# Designing a minibinder for aspartate racemase

The target is aspartate racemase: MIEETAKETRKGIPQIRKVGLLASIGVYKTKIYHRHFKKFNIEVISPGEKDKEEVMKVIYAIKAGDLSEEIKRNILKIAQKLIDKGAEAIIAGCTEIPLILKEGDVSVPIIDPTQILAKVAVQKAKI

The starting binder is: SNSARREALIKFALDLADNAEDEGKAKKAKKKAKKVGKEVEKDEDLDDDEKEKKLVKGVRKVLRDLFGDEIFDSEIDLLVLDALEEGQ

This is the structural model for those sequences.
């Protein structure tokens, strides 16, 4: 299903070269997004190690119900660092991230793999 | 489902274990992945769908053992689905 995310990203943004990934530390260790996006010549940019830990803290805060401006500012700062490194879209690699990081909060599209997966399934269903 | 999907999922779990930095966790996870793979394949009372479900359950535990709280259930779900699809 990560391959479908990469395919829809290329389809939606034909000239895209770089995406930023916000996800758990475990996901970064798997390299799963990097492997699939490489097939489409899309580089996946990860945060630095300190910022990966901050992404984890944000996810846990959201899971505990904290959607405060402080938590939003913390994730926006990391997303902006990825954009500054050339990310042309941000992958919300954990389902909590779209709860606080919305379209329009940053200058690039936010890609939600769960929403892409649901959209592709509906498109393949024939009525 | 067929045996290629199950083999791809086991290979994925073994590859993740082989790349783990904690040798103790890597060894334990690799042993568990091999054990669940062998138990599923030798169970002649299970059809292909039942074998896949049992293997998925076992591999999810392997991933949780490898990553602990550094990975979330929704992410494990995506990893498992991705691995199964590579066996198609």
């Amino acid at each position: 299903m990560i391959e479908e995310t990469a395919k829809e990203t290329r389809k939606g943004i034909p000239q895209i070269r770089k995406v930023g990934l916000l996800a758990s530390i475990g996901v970064y260790k798997t390299k799963i997004y990097h492997r699939h996006f490489k097939k489409f010549n899309i580089e996946v940019i990860s945060p630095g190690e300190k910022d990966k830990e901050e992404v984890m803290k944000v996810i846990y805060a959201i899971k505990a119900g904290d959607l405060s401006e402080e938590i939003k500012r913390n994730i926006l700062k990391i997303a902006q660092k990825l954009i500054d490194k050339g990310a042309e879209a941000i992958i919300a690699g954990c389902t909590e991230i779209p709860l606080i990081l919305k379209e329009g909060d940053v200058s690039v599209p936010i890609i939600d793999p769960t929403q892409i997966l649901a959209k592709v399934a509906v498109q393949k269903a024939k009525i | 489902s067929n045996s290629a999907r199950r083999e791809a999922l086991i290979k994925f779990a073994l590859d993740l274990a082989d790349n783990a930095e904690d040798e103790g966790k890597a060894k334990k996870a690799k042993k568990k992945a091999k054990k669940v793979g062998k138990e599923v394949e030798k169970d002649e009372d299970l059809d292909d769908d039942e074998k896949e479900k049992k293997l998925v359950k076992g591999v999810r535990k392997v991933l949780r053992d490898l990553f602990g709280d550094e990975i979330f259930d929704s992410e494990i779900d995506l990893l498992v689905l991705d691995a199964l699809e590579e066996g198609q």

All structures and binding changes here are computed, not measured, and reflect how a structure prediction model judges each variant's interface.

1. What does tyrosine in place of the binder's Asp82 do? It is expected to hurt badly. Like aspartate, it touches the target's Ile2, Ile32 and His36 and hydrogen bonds to the histidine. But the binder's Glu86 loses its salt bridge to the target's Arg35 and ends up near the like-charged Glu3, so the bulky ring may be unsettling its neighbors.

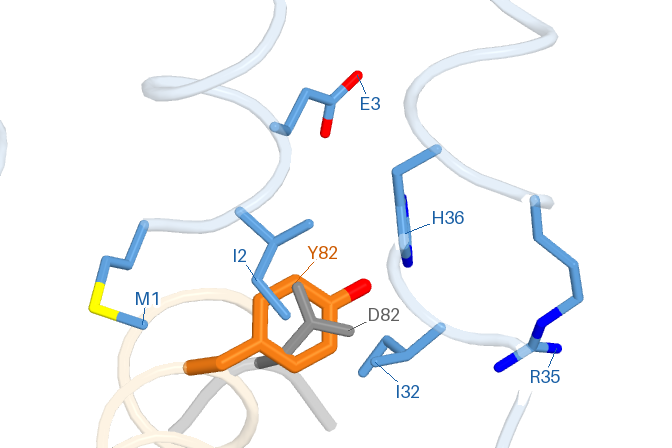
Tyrosine in place of Asp82 near the target's Ile2, Ile32 and His36, with old side chains gray, new ones orange and target residues blue. In every panel, a dashed line is a polar contact in that particular model; only those that persist from model to model count as bonds in the text.

2. How about lysine in place of Glu70, isoleucine in place of Leu81 and threonine in place of Asp82? The combination is expected to help, and becomes the working design. Lys70 keeps its backbone hydrogen bonds while switching salt bridges from the target's Lys29 to Glu53. Ile81 rests more fully against the target's Met1, and Thr82 hydrogen bonds to the backbone of Ile2 instead of to His36. No one mutation can be credited.

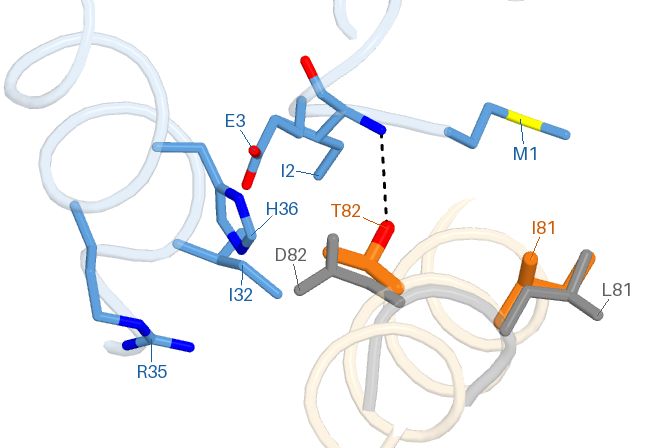
Threonine in place of Asp82 and isoleucine in place of Leu81, near the target's Met1, Ile2 and His36.

3. What happens with asparagine in place of Glu75? This is expected to hurt severely. Glutamate hydrogen bonds to both the backbone and side chain of the target's Ser24 and lies against Val27 and Cys94. With the shorter, neutral asparagine, the binder sits differently, and position 75 only grazes the target's Lys124 and Ala125. The glutamate appears to be an anchor.

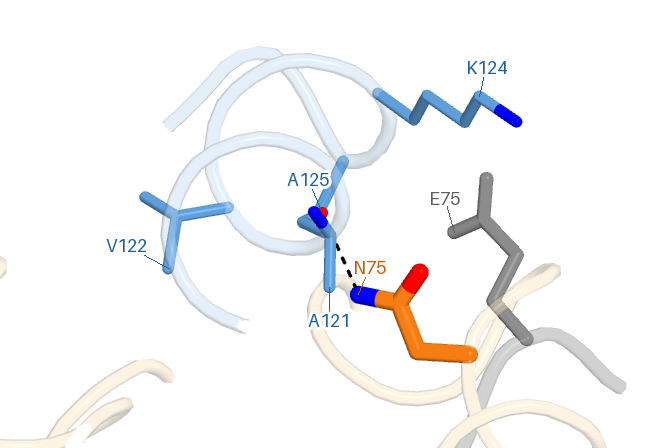
Asparagine in place of Glu75 near the target's Lys124 and Ala125, with the earlier binder overlaid on the variant's pose.

4. What follows from glutamate in place of Lys70, tyrosine in place of Leu79 and glutamine in place of Glu86? They are expected to hurt greatly. The model cannot place this binder reliably, so the cause is unclear. The original side chains all engage the target: Lys70 pairs with Glu53, Leu79 covers Thr30 and Ile32, and Glu86 pairs with Arg35.

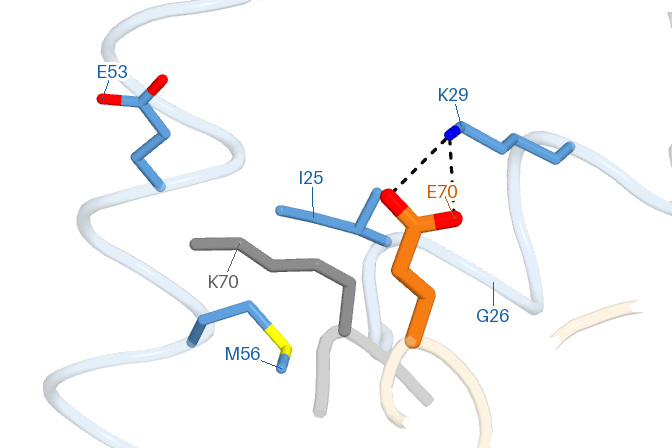
Glutamate in place of Lys70, near the target's Lys29 and Glu53.

5. Where do glycine in place of Asp69, leucine in place of Ile71 and leucine in place of Ile81 lead? The set is expected to hurt a great deal. Gly69 keeps the backbone hydrogen bond to the target's Tyr60, Leu71 adds contact with Val27, and Leu81 still meets Met1. The binder's Phe67 leaves the target's Thr30, but such modest changes hardly explain the result.

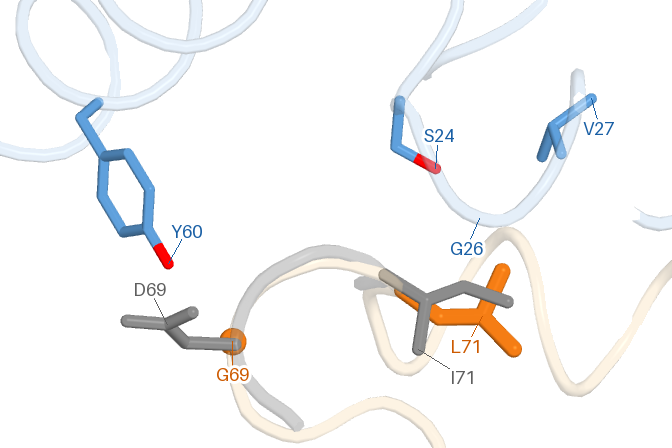
Leucine in place of Ile71 and glycine in place of Asp69, near the target's Gly26, Val27 and Tyr60.

6. What about lysine in place of Glu86? Reversing this charge is expected to hurt sharply. The salt bridge to the target's Arg35 and the hydrogen bond to His36 disappear, and the lysine sits near the target's Lys39. This positive patch seems to need an acidic partner.

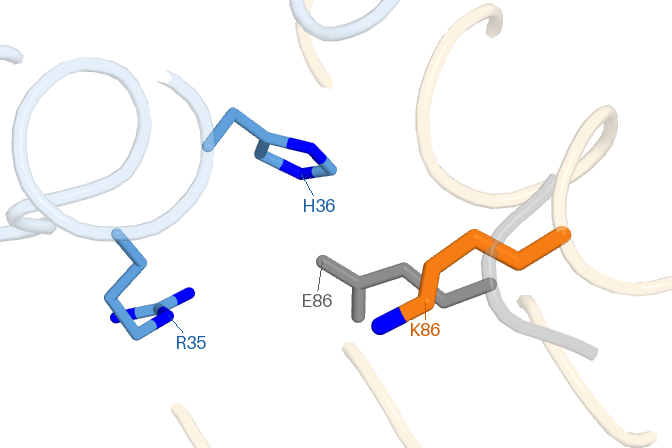
Lysine in place of Glu86, beside the target's Arg35 and His36.

7. How does tyrosine in place of Phe72 fare? It is expected to hurt considerably. Phenylalanine nestles among the target's Ser24, Met56, Ile59, Tyr60, Lys63 and Cys94, whereas tyrosine loses Met56, Tyr60 and Cys94. The added hydroxyl probably fits poorly in this largely nonpolar pocket.

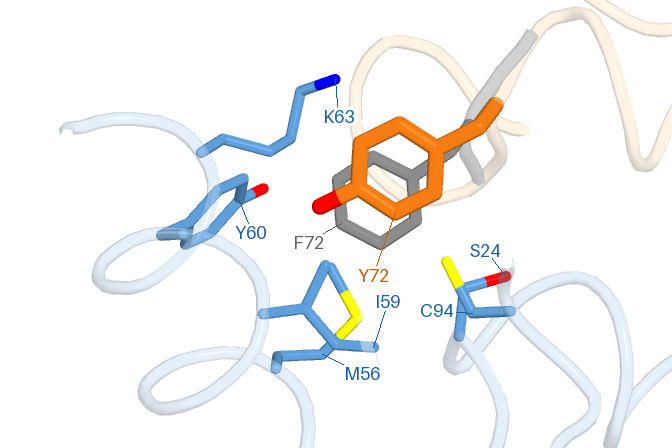
Tyrosine in place of Phe72, among the target's Met56, Ile59, Tyr60 and Lys63.

8. What comes of glycine in place of Asp69, asparagine in place of Ser74 and phenylalanine in place of Leu78? These are expected to hurt, though less drastically. Asn74 adds hydrogen bonds to the target's Thr95 backbone and Glu96, Phe78 trades Ile2 for Pro113 and Thr114, and Gly69 still bonds to Tyr60. The contacts do not account for the decline, although glycine could loosen the binder's loop.

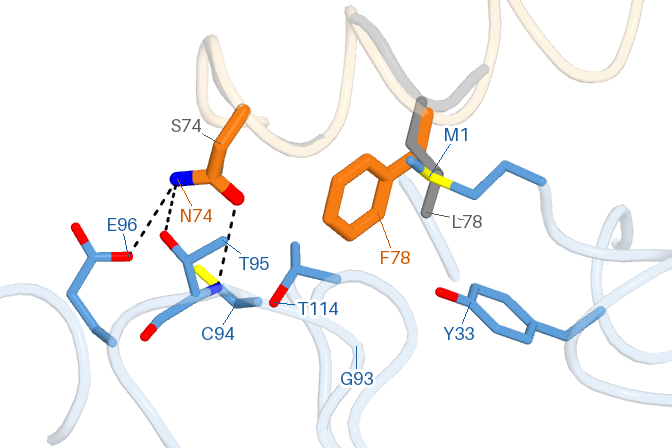
Phenylalanine in place of Leu78 and asparagine in place of Ser74, near the target's Thr95, Glu96 and Thr114.

9. And leucine in place of Ser74? This mutation is expected to hurt heavily. Leucine still touches the target's Thr95, but its side chain cannot supply serine's hydrogen bond, and the neighboring Glu75 loses contact with the target's Cys94. A small polar residue probably suits this spot better.

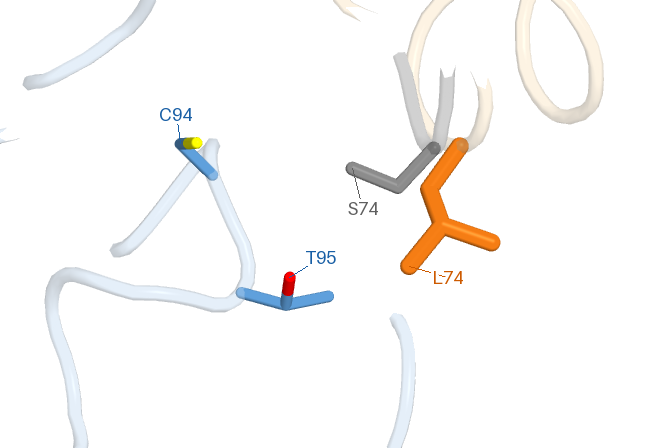
Leucine in place of Ser74, beside the target's Cys94 and Thr95.

10. What results from leucine in place of Lys70, phenylalanine in place of Glu75 and lysine in place of Leu78? Together they are expected to hurt badly, and no dependable bound arrangement emerges. Losing glutamate's hydrogen bonds to the target's Ser24 could be enough, as step 3 suggests, but the other mutations may contribute.

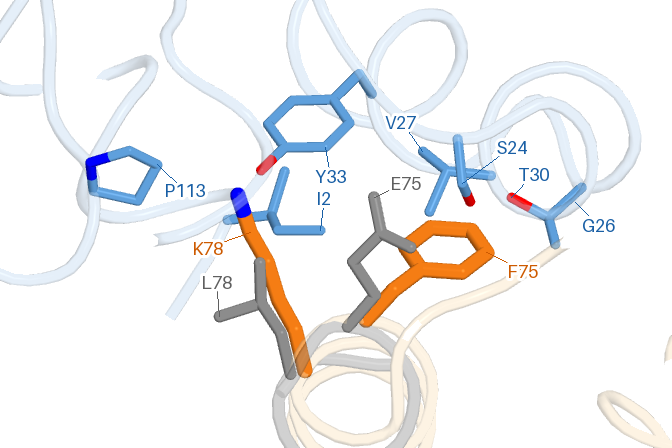
Phenylalanine in place of Glu75 and lysine in place of Leu78, overlaid on the earlier design's pose near the target's Ile2, Ser24 and Val27.

11. How does the binder respond to glycine in place of its Ala26, aspartate in place of Ser74 and isoleucine in place of Leu78? This trio is expected to help, and all three enter the working design. Asp74 adds a hydrogen bond to the target's Thr95 backbone, despite the like charge of nearby Glu96. Ile78 keeps the target's Met1 and Ile2, while position 26 has no lasting contact before or after. The binder's Glu21 also gains a salt bridge to the target's Lys29. Which mutation matters most is unresolved.

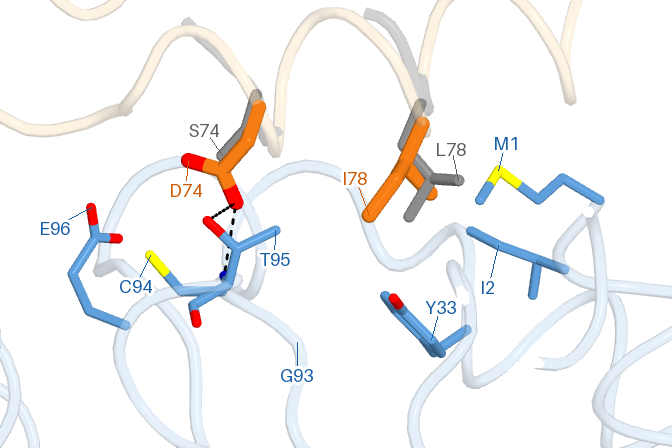
Aspartate in place of Ser74 and isoleucine in place of Leu78, near the target's Met1, Ile2, Thr95 and Glu96.

12. What is the effect of leucine in place of Glu21, glutamate in place of Asp69 and lysine in place of Leu79? They are expected to hurt severely, leaving the binder's placement uncertain. Leucine cannot pair with the target's Lys29, and lysine brings a charge where Leu79 covers the target's Thr30 and Ile32. Both are plausible costs, neither tested alone.

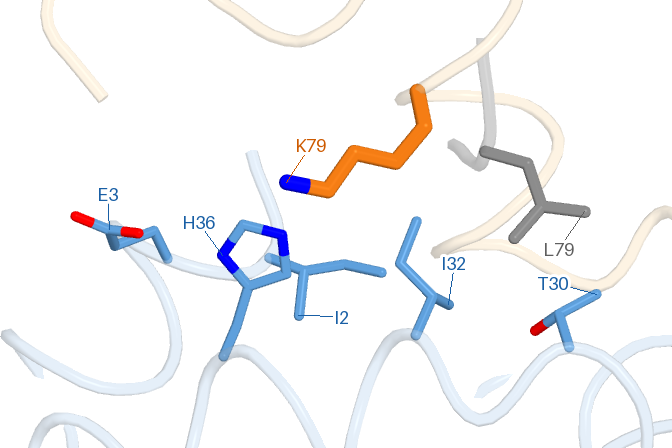
Lysine in place of Leu79, overlaid on the earlier design's pose near the target's Thr30 and Ile32.

13. What about tryptophan in place of Phe72, aspartate in place of Glu75 and lysine in place of Glu86? These are expected to hurt greatly, and the model finds no convincing fit. Lys86 already fares poorly alone. Tryptophan may also crowd the pocket by the target's Ile59, and aspartate may fall short of Ser24.

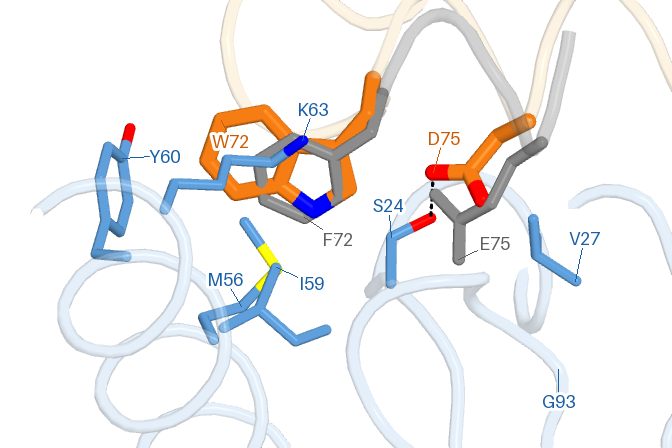
Tryptophan in place of Phe72 and aspartate in place of Glu75, near the target's Ser24, Ile59 and Tyr60.

14. Where do leucine in place of Glu21, tyrosine in place of Glu85 and glutamine in place of Glu86 take the design? The change is expected to hurt substantially. Salt bridges to the target's Lys29 and Arg35 vanish, and Tyr85 exchanges a hydrogen bond to the target's Met1 backbone for contact with Leu117. The lost charge pairs are a likely, though unisolated, cause.

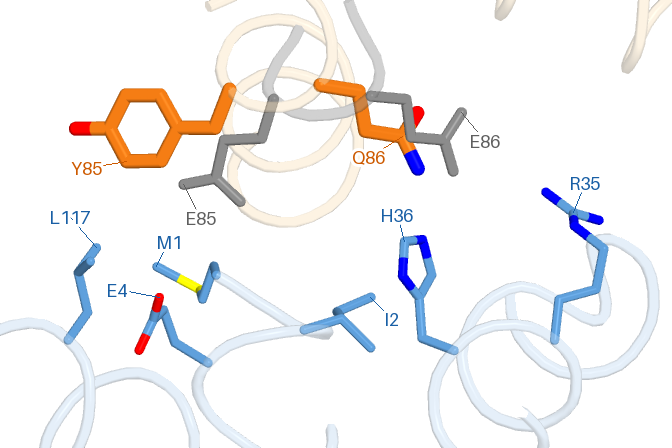
Glutamine in place of Glu86 and tyrosine in place of Glu85, near the target's Arg35, His36 and Leu117.

15. What happens with tyrosine in place of Asp74, asparagine in place of Thr82 and methionine in place of Glu85? This set is expected to hurt a great deal. Tyr74 bonds to the backbone of the target's Thr95 but no longer to its side chain. Asn82 leaves the target's Ile2 and hydrogen bonds to Met1 and His36, while Met85 touches Met1 and Val120. Bulk at 74 may be costly, as in step 9, but the effects cannot be separated.

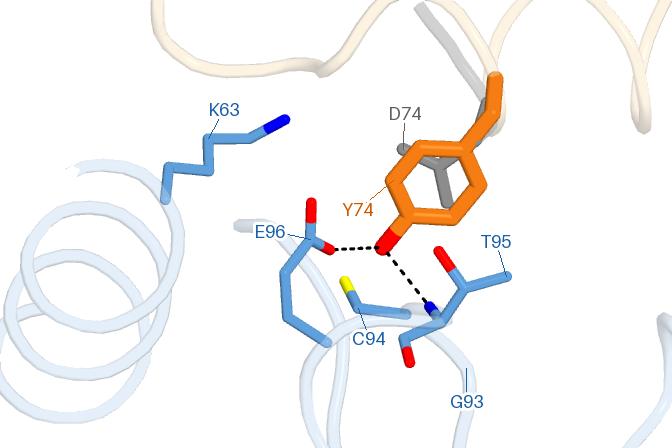
Tyrosine in place of Asp74, near the target's Cys94, Thr95 and Glu96.

16. How do glutamine in place of Glu75, tyrosine in place of Thr82 and isoleucine in place of Glu85 fare? They are expected to hurt sharply, with no trustworthy complex to inspect. Glutamine removes the charge beside the target's Ser24, and Tyr82 is already unfavorable in step 1, so either could be responsible.

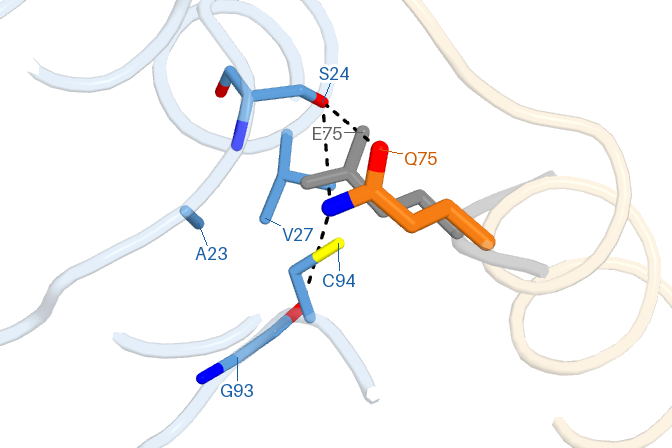
Glutamine in place of Glu75, near the target's Ser24, Val27 and Cys94.

17. What does isoleucine in place of Thr82 do? It is expected to help, and joins the working design. Position 82 gives up its hydrogen bond to the target's Ile2 backbone, keeps Ile32 and His36, and gains Tyr33 and Leu117. The binder's Leu79 also reaches the target's Tyr33, and Ile78 shifts from Met1 and Ile2 to Pro113. A branched, nonpolar side chain apparently fills this hydrophobic patch well without tyrosine's bulk.

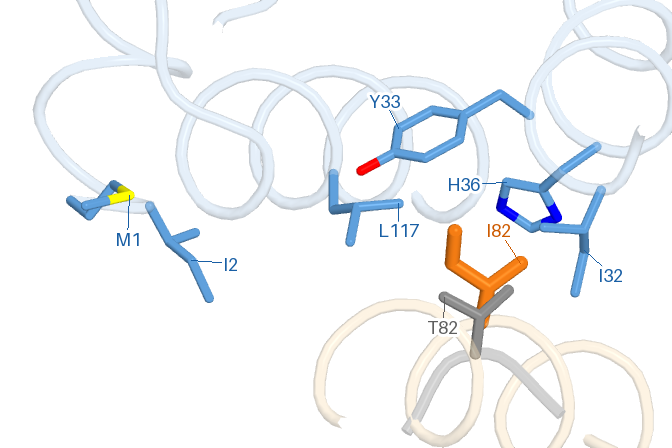
Isoleucine in place of Thr82, among the target's Ile32, Tyr33, His36 and Leu117.

The design from step 17 is the best overall, with a confidently modelled interface and far better predicted binding than the start. It carries Gly26, Lys70, Asp74, Ile78, Ile81 and Ile82, and its sequence is: SNSARREALIKFALDLADNAEDEGKGKKAKKKAKKVGKEVEKDEDLDDDEKEKKLVKGVRKVLRDLFGDKIFDDEIDILVIIALEEGQ

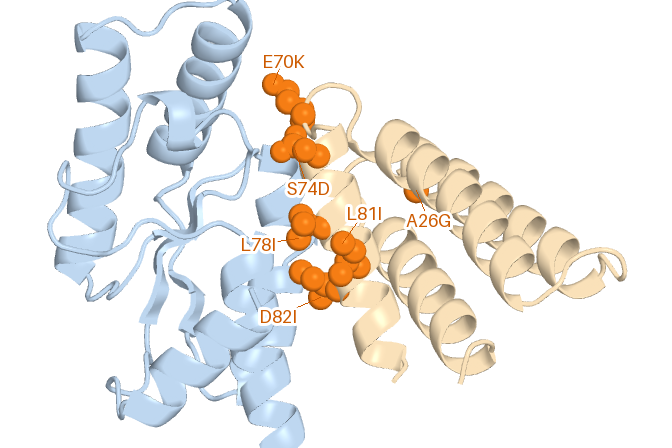
The final complex, with the target pale blue, the binder pale orange and side chains that differ from the start as orange spheres.

The predictions favor a binder that puts phenylalanine at 72 into the pocket around the target's Met56, Ile59 and Tyr60, and glutamate at 75 against the target's Ser24. The binder's backbone at 69 and 70 adds hydrogen bonds to the target's Tyr60, Ser24 and Gly26. They favor a small polar residue at 74 for the target's Thr95, and medium nonpolar side chains, Leu79 and Ile82, over the target's Ile32 and Tyr33. Position 86 is best kept acidic, pairing with the target's Arg35 or, in the final model, Lys39. The clearest things to avoid are tyrosine at 72 or 82, leucine at 74, asparagine at 75 and a positive charge at 86.